# Side-chain swaps in a minibinder against an RpiB/LacA/LacB family sugar-phosphate isomerase

Target, from the Patescibacteria group: MKVYLGADHGGFKLKETVKQWLNQQKIECEDLGNTIYDPVDDFVDFGVKVAEKVQKGSGKGILFCRAGGMALVANKFKGVEAVEVWNLATARHAKEHRDANVLGIPADYVDEKLVCAMIKLWLEAKVRPEKKYQRRIDKIKQIEERNFV

Starting binder: GNESREAAIEEVKEVARKMYESGQISKSVLDFLLDYVELMDVTSVEEFRKIMESPEMQDQMAYIDQ

Predicted starting complex, target first:
């Protein structure tokens, strides 16, 4: 399983920390940018790059920006289920209740130790087995199928 | 070392288990706290009790119980 990373300038430092941590965990990742700090870049550009990779493959994505917005971008892509997460409870919920394949992380609210714990929990968690959660996930997929080509 | 760290973490986890056994927290909250203690490296019972009193942890526990 491969993890795709993307960030604008507001998420740049946190993305670099997570990239280093993923390498230490021997989790394959690909950094889709920005690979330099560019204070005038647009978060949308990196959200698109990650969402395209996740849409076309079986990998997962993690997107970083200052205050949020990356999940909005990623959710424009069929097959991508992105959620914003900012603590361990929301990271757990993203997998257990939503089967999210992309996380949006607001870097202003999440420090380096917390972010790594959040990602570990998300990658290790399993979708809850109760039928209501599978039904809700399926209803969301049905909206996708109806509204996307 | 790692054994001392692991023993300290297990001591903190036992506090969480006793809270569950006494009815103070749900099973879902217990499972979350066991993960939290491990992932955030909570090696002190005193630290754990302060975390449990924080507004941030109380919000997370309430979120899990929704």
């Amino acid at each position: 399983m491969k993890v795709y990373l993307g960030a604008d300038h507001g998420g740049f430092k946190l993305k670099e920390t997570v990239k280093q941590w993923l390498n230490q965990q021997k989790i394959e990742c690909e950094d889709l940018g920005n690979t330099i700090y560019d204070p005038v870049d647009d978060f949308v550009d990196f959200g698109v790059k990650v969402a395209e990779k996740v849409q076309k493959g079986s990998g997962k994505g993690i997107l970083f920006c200052r205050a949020g917005g990356m999940a909005l971008v990623a959710n424009k892509f069929k097959g991508v289920e992105a959620v914003e997460v900012w603590n361990l409870a929301t990271a757990r919920h993203a997998k257990e209740h939503r089967d999210a394949n992309v996380l949006g992380i607001p870097a202003d609210y999440v420090d380096e130790k917390l972010v790594c714990a959040m990602i570990k929990l998300w990658l290790e968690a399993k979708v809850r087995p109760e039928k209501k959660y599978q039904r809700r996930i399926d209803k969301i997929k049905q909206i996708e199928e109806r509204n996307f080509v | 070392g790692n054994e001392s760290r692991e023993a300290a973490i297990e001591e903190v986890k036992e506090v969480a288990r006793k809270m569950y056994e006494s009815g103070q927290i749900s099973k879902s909250v217990l499972d979350f706290l066991l993960d939290y203690v491990e992932l955030m490296d909570v090696t002190s019972v005193e630290e754990f009790r302060k975390i449990m009193e924080s507004p941030e942890m109380q919000d997370q526990m309430a979120y899990i119980d929704q």

All structures and binding outcomes here are computed predictions, not measurements.

## 1. D35E, Y36F and Q60M

In the D35E, Y36F and Q60M mutant, the binder's predicted hold on the target is far weaker. Originally, D35 forms a salt bridge with target R92, Y36 rests against target L88, and Q60 hydrogen-bonds to the backbone of target L88 and A89. Methionine cannot replicate those bonds, but the mutant has no reliable pose from which to assign blame. The starting binder remains the working design.

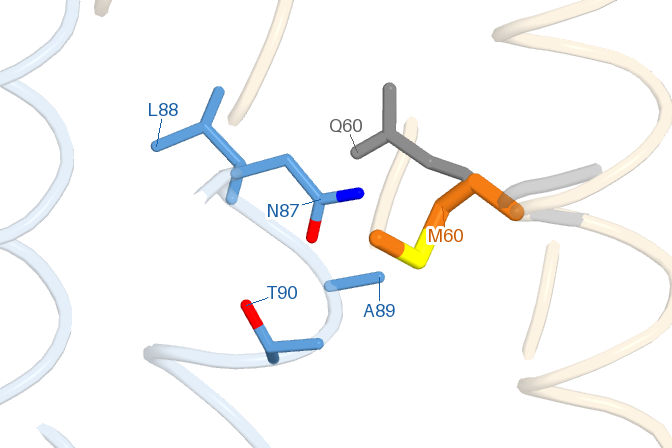
Q60M overlaid on the earlier pose, with the old side chain gray, the new one orange, and target N87, L88, A89 and T90 blue. Dashes in these pictures mark polar contacts in a single prediction; the text goes by what most predictions agree on, which may be fewer bonds.

## 2. D35Q and Y63F

After D35Q and Y63F, the binder shows a predicted gain in affinity. On helix 2, Q35 trades the salt bridge to target R92 for a hydrogen bond, and binder F32 now also touches that arginine. On helix 4, F63 loses the hydrogen bond to target H93 but still lies against A89, T90 and H93, suggesting that the ring matters more than the hydroxyl. Both swaps enter the working design.

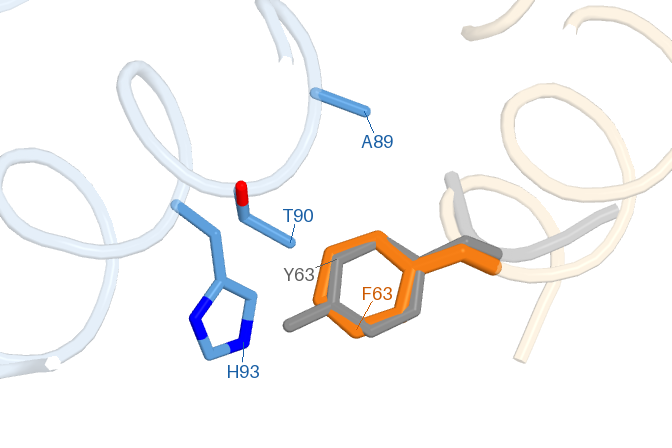
Y63F beside target A89, T90 and H93.

## 3. F32L and D41Y

Together, F32L and D41Y make for a much worse binder in the prediction. F32 had covered target L88, A89 and R92, while loop residue D41 had no steady contact. Leucine may be too small for that surface, though without a dependable pose the tyrosine cannot be cleared. Neither swap is kept.

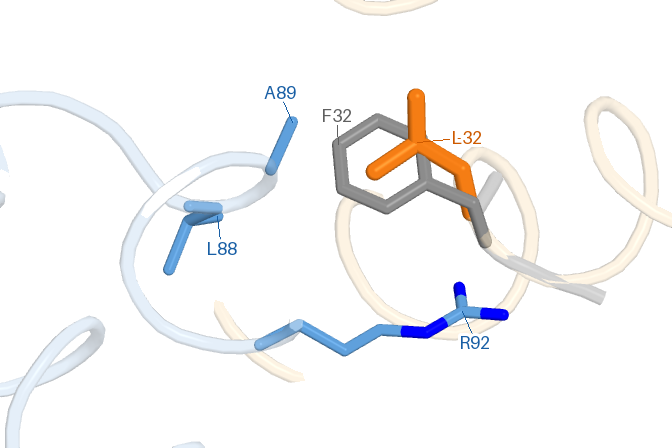
F32L overlaid on the earlier pose, near target L88, A89 and R92.

## 4. S28W, L39Y and Q60M

With S28W, L39Y and Q60M, predicted binding worsens sharply. Beforehand, S28 grazes target R92 and L39 leans on target K120 and L121. The mutant, which is dropped, finds no convincing placement. It shares Q60M with mutant 1, casting suspicion on the lost backbone bonds, although either added ring could contribute.

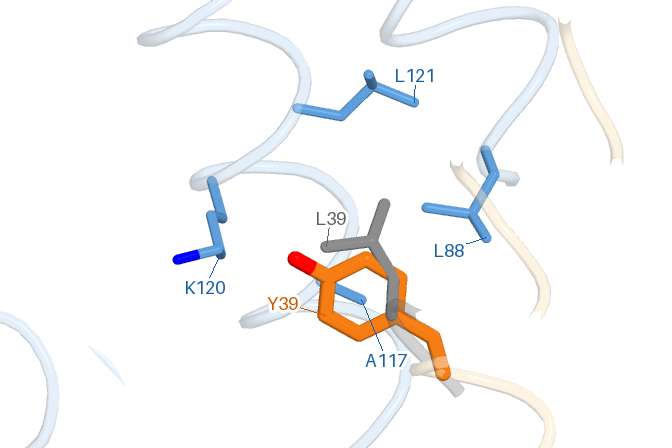
L39Y overlaid on the earlier pose, near target L88, A117, K120 and L121.

## 5. F32T, D41N and Q60F

In the F32T, D41N and Q60F mutant, the modelled hold is far weaker. Threonine offers little of the surface that F32 laid over the target, and phenylalanine lacks the hydrogen-bonding amide of Q60. Either loss could explain the uncertain pose, and the loop swap cannot be judged separately. The working design stands.

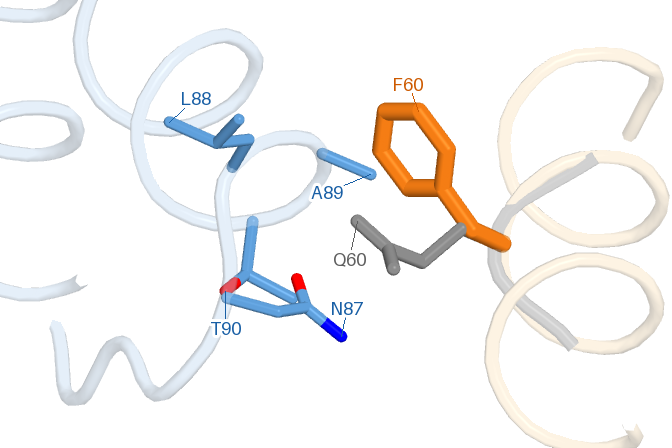
Q60F overlaid on the earlier pose, near target N87, L88, A89 and T90.

## 6. S28N and L39E

After S28N and L39E, the binder is expected to lose affinity. N28 gains hydrogen bonds to target R92 and R128, and E39 keeps the leucine's packing while forming a salt bridge with target K120. However, E39 also sits close to the like-charged target E124. Repulsion and the cost of stripping water from polar groups may outweigh the new bonds. The pair is discarded.

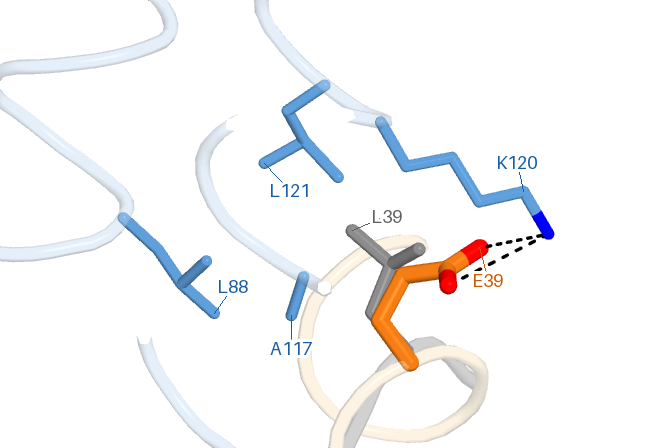
L39E beside target L88, A117, K120 and L121.

## 7. F63A

Against the target, F63A makes for a worse predicted binder. Where the ring spanned target A89, T90 and H93, the methyl group only brushes H93. The lost packing is the likely cause, and F63 stays.

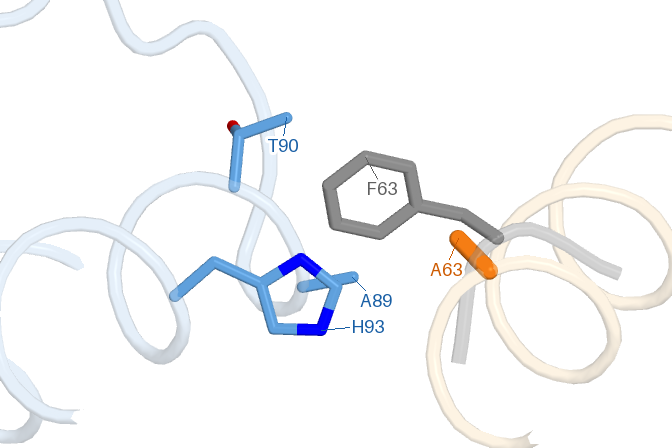
F63A beside target A89, T90 and H93.

## 8. L39Y

With L39Y alone, predicted binding improves. Tyrosine preserves the packing on target K120 and L121 and extends to E124, which it both touches and hydrogen-bonds, although binder M40 loses contact with target L88. A neutral donor on a ring seems well matched to a hydrophobic patch edged by an acid. Y39 joins the working design, so mutant 4 probably suffered from its other swaps.

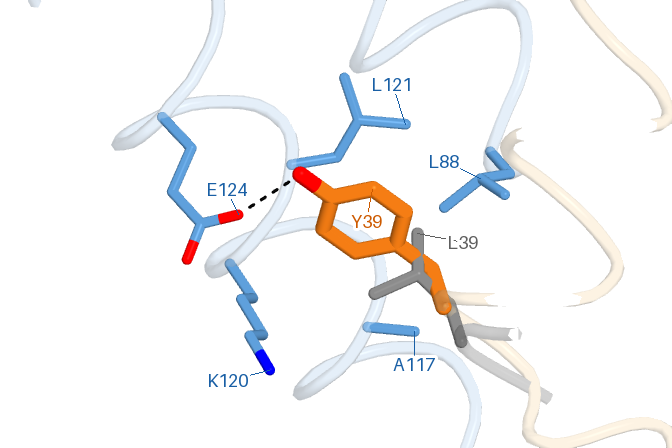
L39Y beside target L88, A117, K120, L121 and E124.

## 9. Q35K, Y39W and I64L

In the Q35K, Y39W and I64L mutant, the computed hold is much weaker. Lysine puts a positive charge where Q35 bonded to target R92, tryptophan removes the hydroxyl that can reach target E124, and leucine reshapes the side chain resting on target A89. No trustworthy pose emerges to separate these possibilities, and all are rejected.

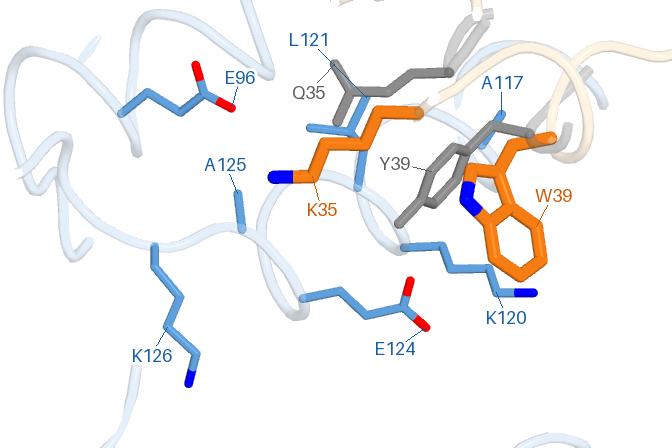
Y39W and Q35K overlaid on the earlier pose, with target residues including E96, K120, L121 and E124.

## 10. Q35F, F63Y and I64V

After Q35F, F63Y and I64V, predicted affinity falls far below that of the working design. F35 gives up the bond to target R92 and settles against L88, K120 and L121, while binder Y39 loses touch with target L121 and E124. The new ring may be crowding Y39 out. Y63 and V64 keep their predecessors' packing, and binder S28 gains a backbone-mediated hydrogen bond with R92. Nothing is carried forward.

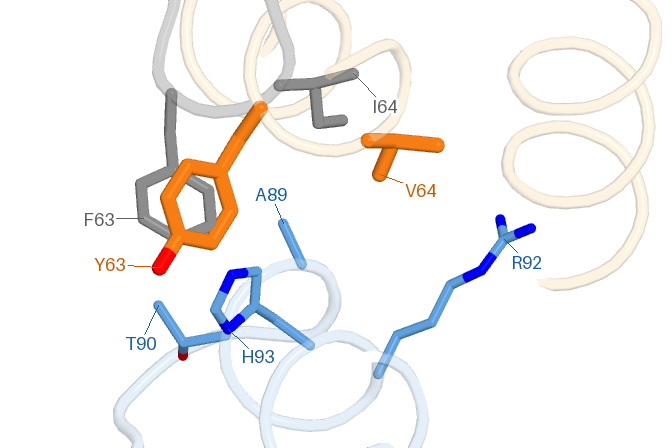
F63Y and I64V beside target A89, T90, R92 and H93.

## 11. E21A

E21A makes for an essentially unchanged binder in the prediction. Neither side chain at this helix 1 position contacts the target steadily, which fits the outcome. The working design keeps E21.

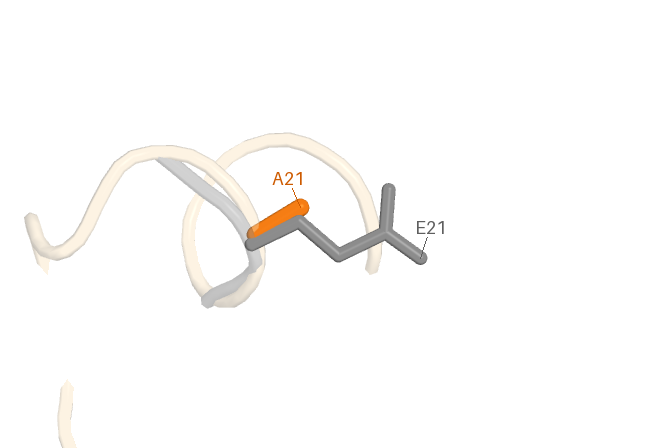
E21A, with no target residue close enough to draw.

## 12. Y39S, Q60E and F63Y

With Y39S, Q60E and F63Y, modelled binding worsens greatly. Serine retains a hydroxyl but lacks the ring that covered target K120 and L121 and reached E124. The other swaps add a charge beside the target backbone and a hydroxyl near target H93. The pose is too uncertain to single out a cause, and the mutant is dropped.

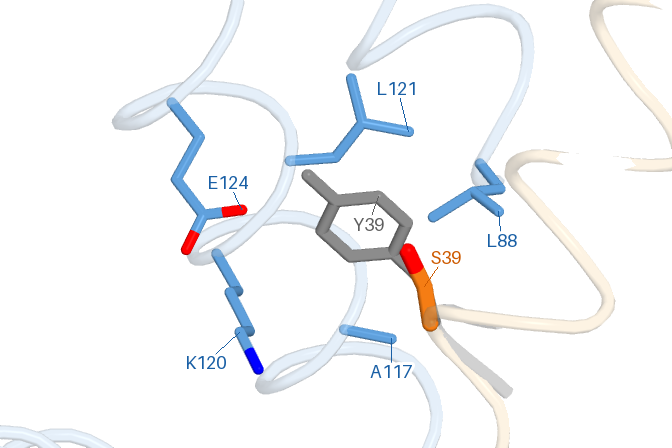
Y39S overlaid on the earlier pose, near target L88, A117, K120, L121 and E124.

## 13. F63Y

In the F63Y mutant, the predicted hold is weaker. Tyrosine packs on the same target residues and restores the hydrogen bond to H93, so the contacts alone do not explain the loss. Perhaps the hydroxyl gives up better bonds with water. F63 is retained.

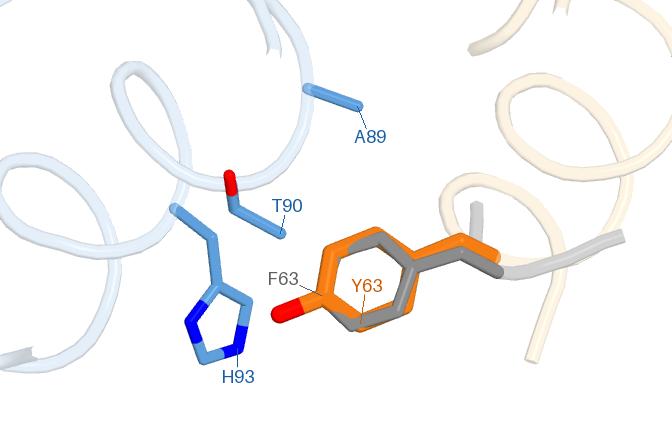
F63Y beside target A89, T90 and H93.

## 14. F32D, Q35Y and Q60I

After F32D, Q35Y and Q60I, the binder shows a large predicted loss in affinity. The swaps put a charge against target L88 and A89, a bulky ring in place of the amide bonded to target R92, and a nonpolar group where Q60 bonded to the target backbone. Any could account for the lack of a credible pose, and none is kept.

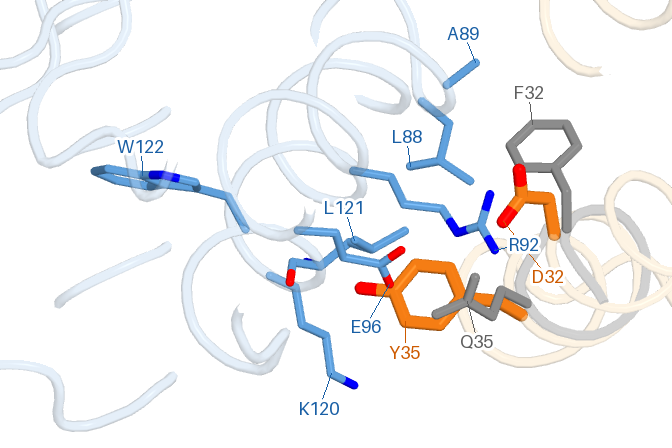
Q35Y and F32D overlaid on the earlier pose, with target residues including L88, A89, R92 and L121.

## 15. F32K

F32K makes for a far worse predicted binder. This swap alone leaves the pose unresolved. A flexible, positive side chain presumably cannot replace a ring lying on the nonpolar target L88 and A89, particularly beside the positive R92. F32 stays.

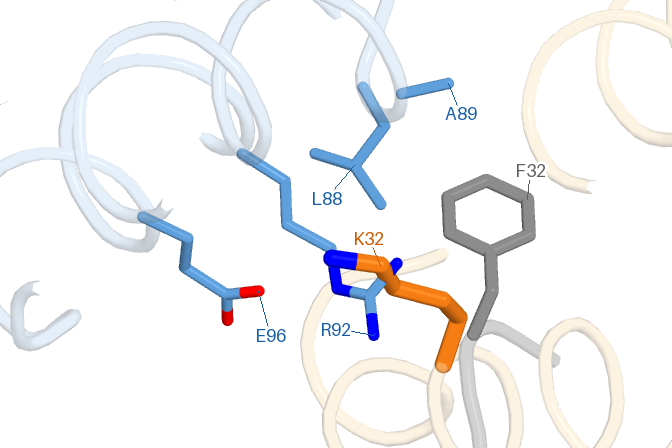
F32K overlaid on the earlier pose, near target L88, A89, R92 and E96.

## 16. E6R and F63Y

With E6R and F63Y, computed binding worsens. Position 6, on helix 1, makes no steady target contact with either charge. Y63 keeps its packing, this time without bonding to target H93. The result echoes mutant 13, suggesting that the tyrosine is enough to explain it, and both swaps are discarded.

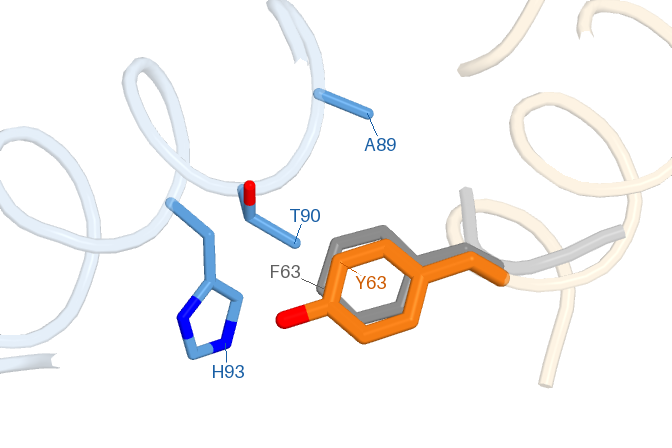
F63Y beside target A89, T90 and H93.

## 17. Y36V, Y39W and Q60H

In the Y36V, Y39W and Q60H mutant, the expected hold is far weaker. Valine shrinks the side chain touching target L88, while tryptophan and histidine change the shapes that bonded to target E124 and the target backbone. Without a reliable pose, their effects stay entangled. The working design is unchanged.

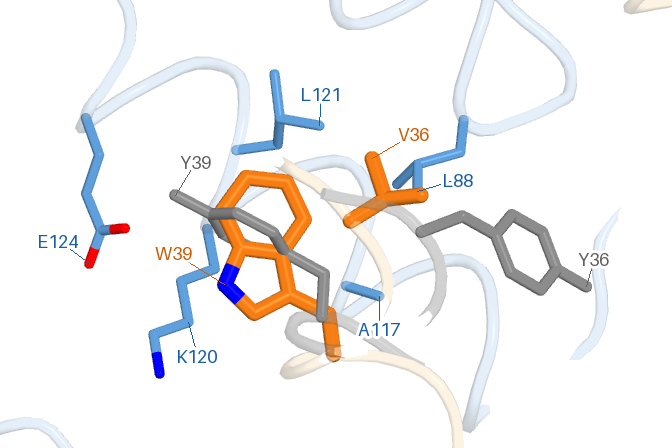
Y39W and Y36V overlaid on the earlier pose, near target L88, A117, K120, L121 and E124.

## 18. I25V, S28D and I64V

After I25V, S28D and I64V, the binder shows a predicted gain in affinity. Loop position 25 still makes no steady contact. D28 comes into glancing contact with target R92 and R128, V64 retreats to a light touch on target A89 and R92, and binder Q35 gains packing on target L121. Attraction between the aspartate and the arginines may help, but no swap can be credited individually. All enter the working design.

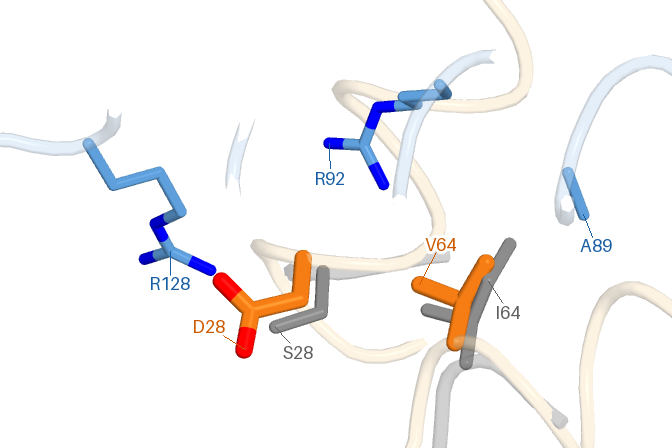
I64V and S28D beside target A89, R92 and R128.

## 19. Q60E

Q60E makes for a binder of about the same predicted strength. Glutamate keeps the packing on target N87 and A89 and the hydrogen bonds to the backbone of L88 and A89. Both side chains probably accept these bonds through an oxygen at the same reach, which also makes Q60E an unlikely culprit in mutant 12. Q60 is retained.

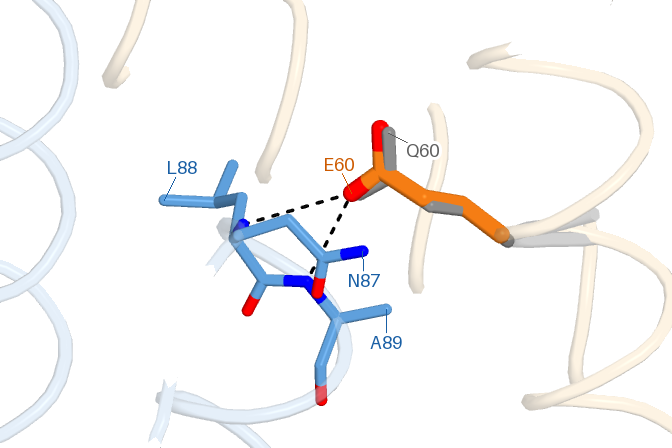
Q60E beside target N87, L88 and A89.

## What the target asks of a binder

The best design is mutant 18, carrying I25V, S28D, D35Q, L39Y, Y63F and I64V. It has a confidently modelled interface and is predicted to bind far better than the starting binder.

Final binder: GNESREAAIEEVKEVARKMYESGQVSKDVLDFLLQYVEYMDVTSVEEFRKIMESPEMQDQMAFVDQ

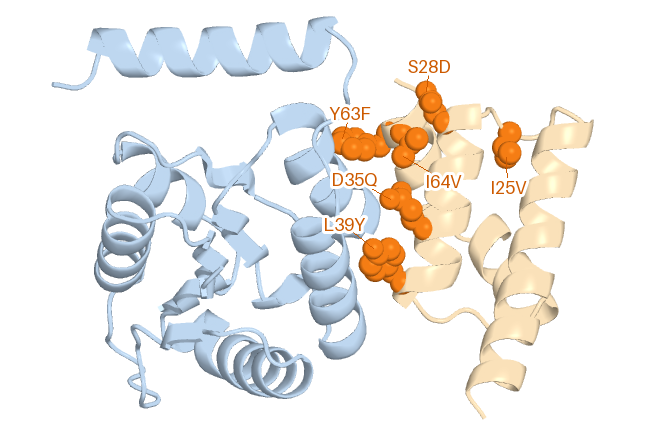
The final complex, with the target pale blue, the binder pale orange and the changed side chains as orange spheres.

The predictions favor aromatic packing supported by well-placed hydrogen bonds. On binder helix 2, they favor phenylalanine at 32, over target L88, A89 and R92, and tyrosine at 39, spanning L88, K120 and L121 and bonding to E124. Glutamine at 35 suits target R92, though it was never tested alone. Binder Y36 touches target L88, and M40 meets target L114 and makes a backbone-mediated bond with K113, but neither position was probed in isolation.

On helix 4, the predictions favor phenylalanine at 63, against target A89, T90 and H93, and glutamine or glutamate at 60, bonding to the target backbone.

They disfavor lysine at 32 and alanine or tyrosine at 63. Evidence from combined swaps also cautions against smaller residues at 32, rings at 35, an acid, serine or tryptophan at 39, and nonpolar residues at 60. An added hydrogen bond or salt bridge does not by itself ensure a predicted gain on this surface.